Interviewer: The site on this tetratricopeptide repeat protein from Hyphomicrobiales mixes nonpolar side chains with many acidic ones, across helices and loops. A binder has to cover the oily parts while compensating any charges it takes away from water.

The target is: MMMDIVADVLLMLSSFALRTQFLEKATFYSRVGVALYPEDVRLREIYAYALLVDGKIAEAKDALESITSNSRNVAFLRMKILLQLSPPSGERQNAIKIYLRKEYV

The starting nanobody is: QVQLVESGGGLVQPGGSLRLSCVASGFTFSIVLMNWFRQAPGKEREFVAGVGGIRGRAYYADSVKGRFTVSRDDAKNTVYLQMNSLKPEDTGVYYCKRPRYDGAPSLWGQGTQVTVSS

Here is the predicted structure of the unmutated complex.
Amino acid sequence: MMMDIVADVLLMLSSFALRTQFLEKATFYSRVGVALYPEDVRLREIYAYALLVDGKIAEAKDALESITSNSRNVAFLRMKILLQLSPPSGERQNAIKIYLRKEYV
Amino acid sequence: QVQLVESGGGLVQPGGSLRLSCVASGFTFSIVLMNWFRQAPGKEREFVAGVGGIRGRAYYADSVKGRFTVSRDDAKNTVYLQMNSLKPEDTGVYYCKRPRYDGAPSLWGQGTQVTVSS
Repeated sequence: MMMDIVADVLLMLSSFALRTQFLEKATFYSRVGVALYPEDVRLREIYAYALLVDGKIAEAKDALESITSNSRNVAFLRMKILLQLSPPSGERQNAIKIYLRKEYV
Repeated sequence: QVQLVESGGGLVQPGGSLRLSCVASGFTFSIVLMNWFRQAPGKEREFVAGVGGIRGRAYYADSVKGRFTVSRDDAKNTVYLQMNSLKPEDTGVYYCKRPRYDGAPSLWGQGTQVTVSS
């Protein structure tokens, strides 16, 4: 299906832009990807990551709110966001524990 | 002036149906991802369903998949949540949300109460 190829291309462009530190492009491609293919968890993960690398912490937190999977990538991103927002220590420690668990999808 | 207004909540029996609406104003609607959240008393808000721009692709929390349908009508700047086969655990205040993006702050509606009770 042509639509699956487009999602893969957007993911590749986002990844390449991140590796080459073109953060505005990385954020743009991944945001378009999430808007067009919201069911694709990979695009939502890379969008949150691109936002985090770009220093847009509140936007990264918002992007993660709708992700229901328990992937290692999502746990890592939640941990990193909480560390940067300086939340109550209990919430921060819980996020670290979740990331360090072995059981991921 | 940018806002989201939910409507369509109410009291319904288990197994019943409701259709929620969220009318948006003050921003370009067609590309924006729109989400539904809900909050039961004493619990945190949880994601329910979302719908993307342009093609209206949807995604759902596992607890509502197959029972709820989210959709959008860009001409009316409206997002809908069709809730079928309602269960008591679906009780809560339902919120429409536009996530933060590109410098724009997140927007929440005031919410609409859904009560599923025998």

How do they meet?

Designer: All structures and binding outcomes here are computed, not measured. Numbering runs sequentially along each chain, without an antibody scheme. The binder's CDR2 lies along target A35 to E39, CDR3 meets target E59, D62 and E65, and framework residues F37 and F47 rest against target E65, S66 and T68. This is our initial parent sequence.

Interviewer: Would G52L/Y59R strengthen the binder's grip?

Designer: No, the predicted grip is far weaker. In the parent, binder G52 just brushes target A35 and P38, while binder Y59 lies against target P38, E39 and R44 and hydrogen-bonds to target S66. The design has no reliable placement, so crowding and lost aromatic packing are only possible causes.

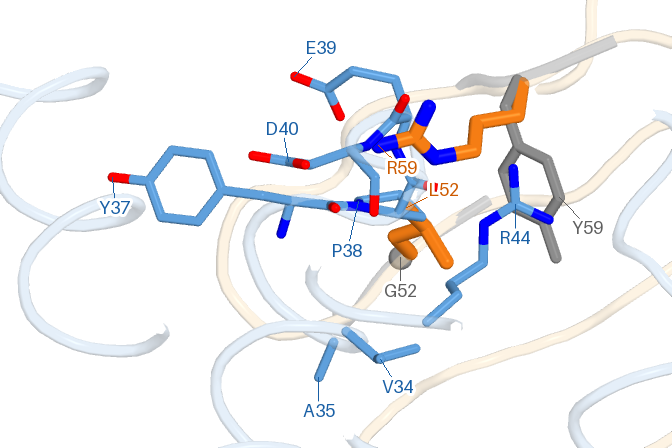
G52L/Y59R laid onto the parent's pose near target A35, P38, E39 and R44, with old side chains gray, new ones orange and target residues blue. The close-ups each come from a single predicted structure, whose polar contacts are dashed; the text follows the consensus of the predictions, so the two can differ.

Interviewer: Should I expect G53N/A58F to boost binding?

Designer: No, expect a steep decline. In CDR2, G53 makes a backbone-to-backbone hydrogen bond with target A35, and binder A58 hardly reaches target E39. With both enlarged, no dependable complex emerges, and neither edit can be singled out.

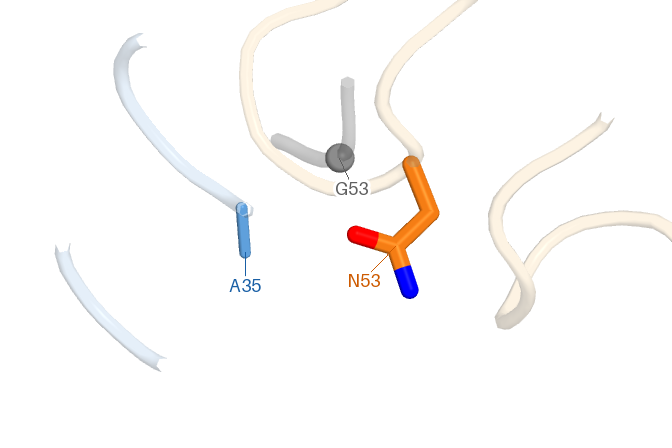
G53N beside target A35.

Interviewer: Could you tell me whether R55L/A104L tends to improve or spoil binding?

Designer: It tends to improve predicted binding, and becomes the parent sequence. In CDR2, R55 leans on target M3, whereas L55 settles against target L36 and Y37, plausible partners for a nonpolar side chain. Binder L33 gains contact with target P38, and binder Y59 bonds to the backbone of target S66. Position 104 in CDR3 has no lasting contact either way, though its contribution isn't separated out.

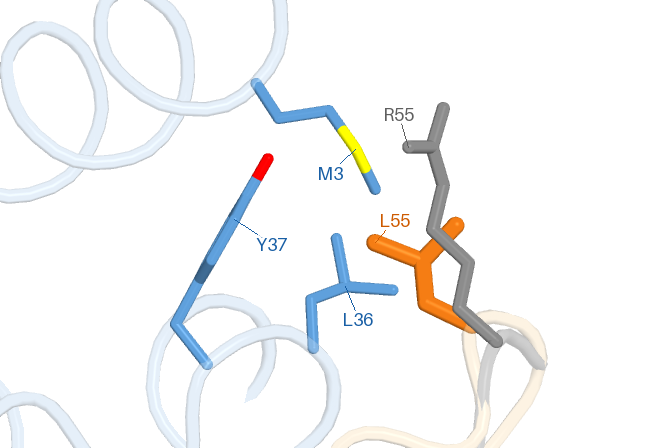
R55L with target M3, L36 and Y37.

Interviewer: Does binding survive D102Y intact?

Designer: No, it is predicted to weaken. D102 in CDR3 only grazes target R31 and E59. Tyrosine rests on that arginine, but binder Y59 loses its bond to the backbone of target S66. The new packing apparently doesn't repay the cost of the change.

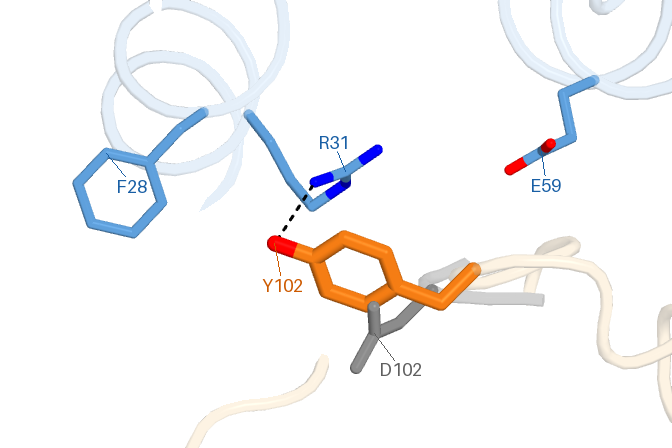
D102Y with target F28, R31 and E59.

Interviewer: Summarise the binding consequence of G52M/G53S.

Designer: Greatly reduced binding, as modelled. The parent's two CDR2 glycines sit by target A35, the second bonding to its backbone. The design cannot be placed with confidence. Glycine permits close approach and unusual backbone angles, which one or both positions may need.

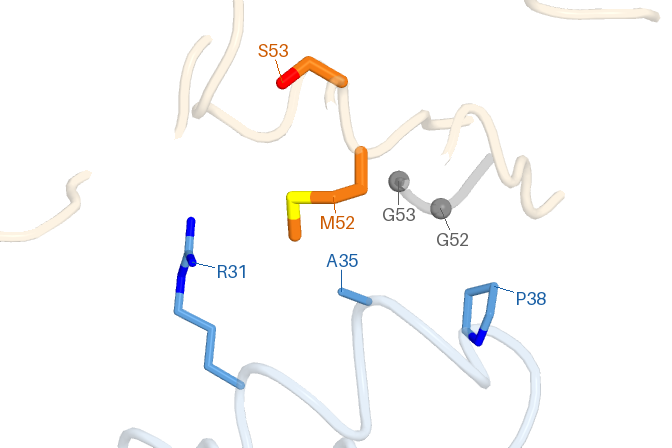
G52M/G53S with target R31, A35 and P38.

Interviewer: Would L55K strengthen the grip?

Designer: No, predicted binding stays roughly where it is. Lysine exchanges leucine's packing against target L36 and Y37 for a hydrogen bond to that tyrosine, and binder Y59 loses its bond to the backbone of target S66. The trade seems about even, and leucine stays.

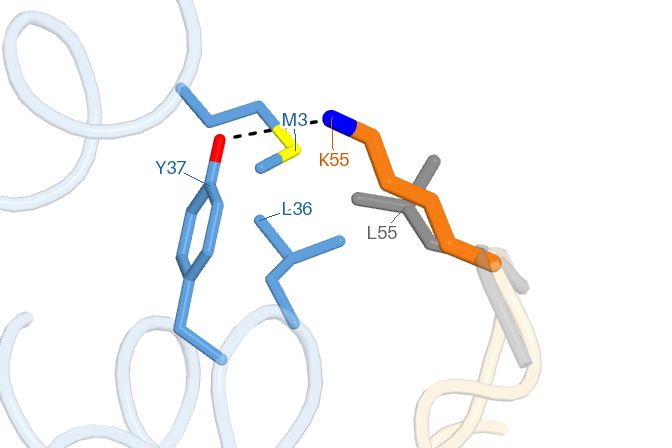
L55K with target M3, L36 and Y37.

Interviewer: Should I expect a boost from G52P/R57F?

Designer: No, expect a large decline. Binder R57 lies along target Y37 and P38 and forms a salt bridge with target E39. Phenylalanine cannot make that bridge, and proline restricts the CDR2 backbone. Either could matter, but there is no trustworthy structure to inspect.

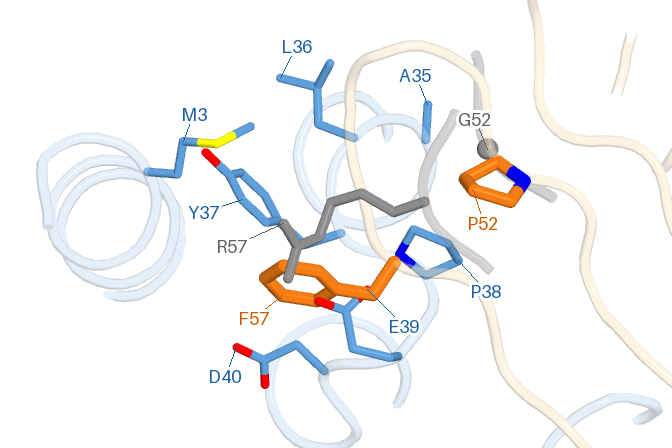
G52P/R57F laid onto the parent's pose near target A35, Y37, P38 and E39.

Interviewer: Does G52Y/Y59E tend to improve or spoil binding?

Designer: It tends to spoil it badly in the prediction, leaving no convincing pose. A bulky ring replaces glycine beside target A35 and P38, and glutamate replaces the ring beside target E39. Crowding and charge repulsion are reasonable guesses.

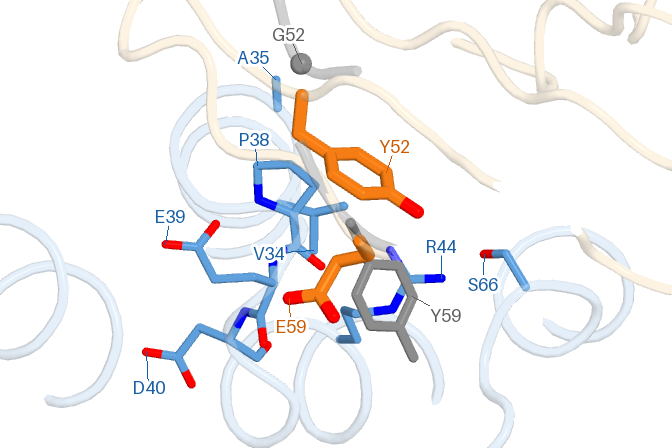
G52Y/Y59E laid onto the parent's pose near target A35, P38, E39, R44 and S66.

Interviewer: Does binding survive G53S intact?

Designer: Yes, and it is predicted to improve, so this becomes the parent sequence. Serine keeps the backbone bond to target A35, and binder L33 gains contact with target V34. Binder Y59 now bonds to target R44 and rests against target S66, giving up the bond to its backbone. The loop may be settling differently. Since serine alone helps, G52M is the likely culprit in G52M/G53S.

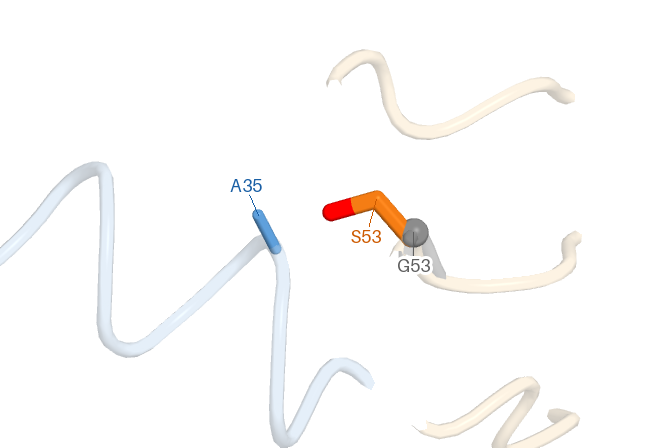
G53S beside target A35.

Interviewer: Summarise what S53D/S106G does to binding.

Designer: Reduced binding is predicted. Aspartate touches target A35 but lacks serine's backbone bond, and binder Y59 loses its bond to target R44. In CDR3, position 106 gives up a faint contact with target D62. Binder R100 gains a salt bridge to target D62, and binder G103 a backbone bond to target E59, apparently without making up the losses.

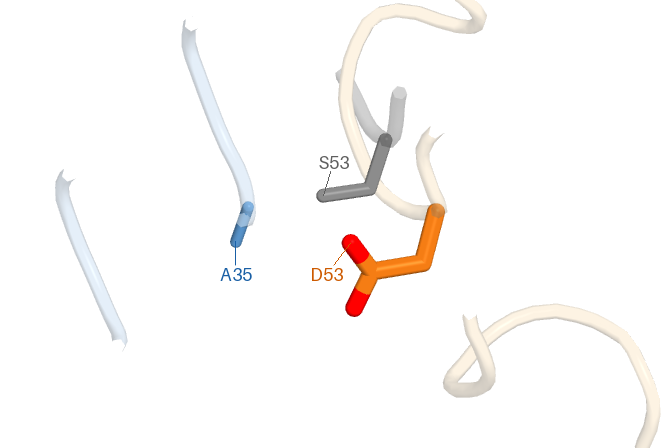
S53D beside target A35.

Interviewer: Would S53I/R100A strengthen the grip?

Designer: Yes, it strengthens predicted binding, and both edits enter the parent sequence. Isoleucine keeps the backbone bond and adds nonpolar contact with target A35 and L36. In CDR3, alanine loses arginine's contact with target A58 but retains packing on target E59 and D62 and the backbone bond to the latter. Binder G103 bonds to target E59, while binder Y59 trades its target R44 bond and S66 contact for hydrogen bonds to target T68. Either edit, or both, could supply the gain.

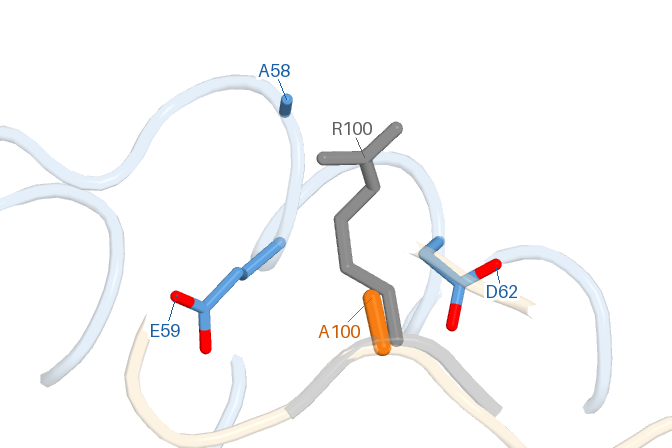
R100A with target A58, E59 and D62.

Interviewer: Should I expect L33Y to boost binding?

Designer: No, expect a decline. This CDR1 leucine sits against target V34 and A35. Tyrosine keeps both contacts and adds a hydrogen bond to target R44, but binder Y59 comes off that arginine and binder Y101 comes off target R31. The larger ring may unsettle its neighbours.

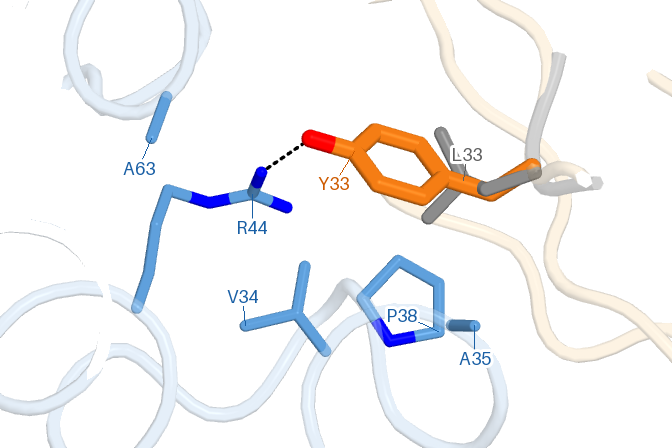
L33Y with target V34, A35 and R44.

Interviewer: Tell me whether R57Y/Y101S tends to improve or spoil binding.

Designer: It tends to spoil modelled binding severely. Tyrosine at 57 still covers target Y37, P38 and E39, but arginine's salt bridges to target D4 and E39 disappear. In CDR3, serine barely reaches target R31, where Y101 packs. Binder D102 gains a salt bridge to that arginine, while binder L33 leaves target A35. Both edits remove contacts, so the blame is unresolved.

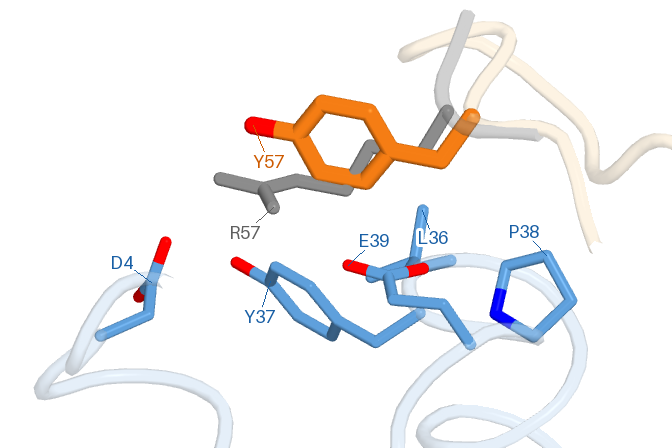
R57Y with target D4, Y37, P38 and E39.

Interviewer: Does binding survive A58V/D102W intact?

Designer: No, computed binding weakens. Binder position 58 remains at the fringe of target P38 and E39. Tryptophan reaches target F28 and R31 but loses aspartate's backbone bond to target E59, while binder Y59 regains a bond to the backbone of target S66. Alongside D102Y, this suggests rings suit 102 poorly, although valine may contribute.

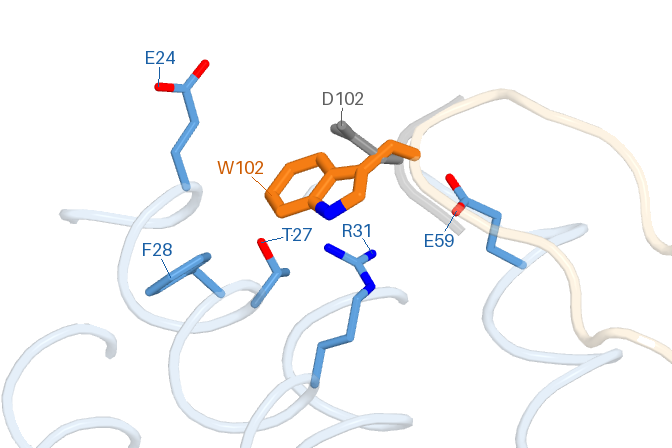
D102W with target F28, R31 and E59.

Interviewer: Summarise the binding consequence of L55F.

Designer: Essentially unaltered binding is predicted. Phenylalanine meets target L36 and Y37 just as leucine does, so the extra bulk seems to add little. The parent sequence stands.

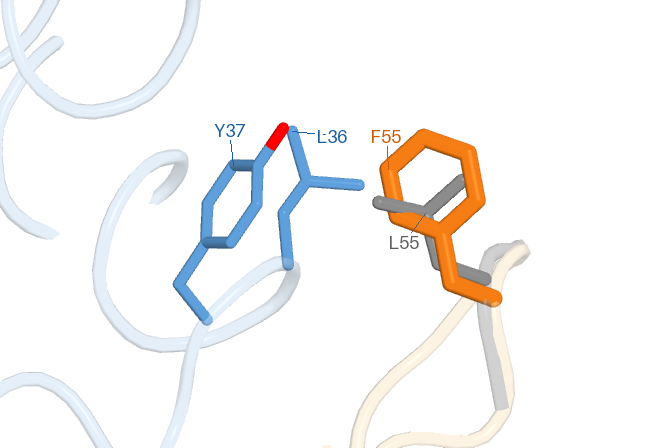
L55F with target L36 and Y37.

Interviewer: Would I54M/R57H strengthen the grip?

Designer: No, predicted binding stays about level, and neither edit is kept. In CDR2, methionine takes over isoleucine's contact with target L36. Histidine preserves the packing on target Y37, P38 and E39, with a hydrogen bond to that glutamate replacing the salt bridges. Those bridges therefore look dispensable, at least when a polar contact remains.

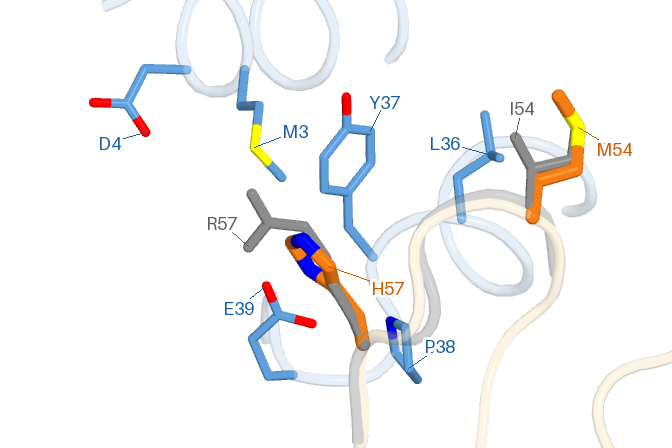
I54M/R57H with target D4, L36, Y37, P38 and E39.

Interviewer: Which design comes out best overall?

Designer: The one carrying G53I/R55L/R100A/A104L, with a confidently modelled interface and far better predicted binding than the start.

Its sequence is: QVQLVESGGGLVQPGGSLRLSCVASGFTFSIVLMNWFRQAPGKEREFVAGVGIILGRAYYADSVKGRFTVSRDDAKNTVYLQMNSLKPEDTGVYYCKRPAYDGLPSLWGQGTQVTVSS

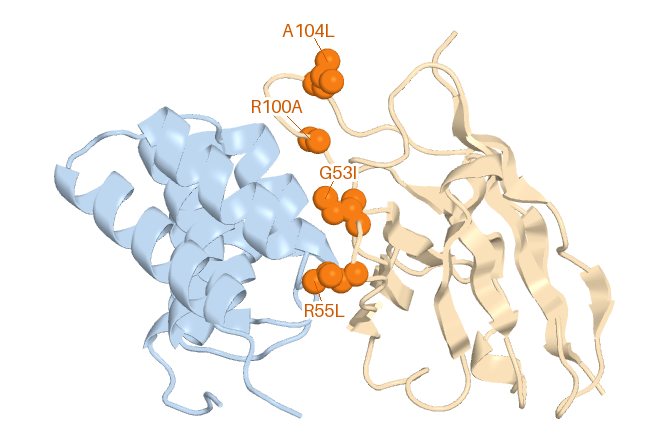
The final complex, with the target pale blue, the binder pale orange and side chains that differ from the start as orange spheres.

Interviewer: What does this target want from a binder?

Designer: The predictions favor a CDR2 fitted closely to target A35 through E39. That means glycine at binder 52, isoleucine at 53 with its backbone bond intact, and a nonpolar residue at 54. Position 55 accepts leucine, phenylalanine or lysine. Position 57 seems to suit arginine or histidine, which both pack and bond to target E39. Tyrosine at 59 also packs and bonds, though it is never edited alone.

Elsewhere on the binder, the favored design keeps L33 against target V34 and A35, and Y101 against target R31. CDR3 backbone bonds reach target E59 and D62, with alanine sufficient at 100. Binder F37 and F47 supply packing and K97 bridges to target D62 and E65, all untested by edits.

The predictions argue against replacing binder G52, since every design that does so loses its pose, albeit always with a second edit. They also disfavor tyrosine at 33, aromatic rings at 102 and, less certainly, aspartate or asparagine at 53 and a small residue at 101.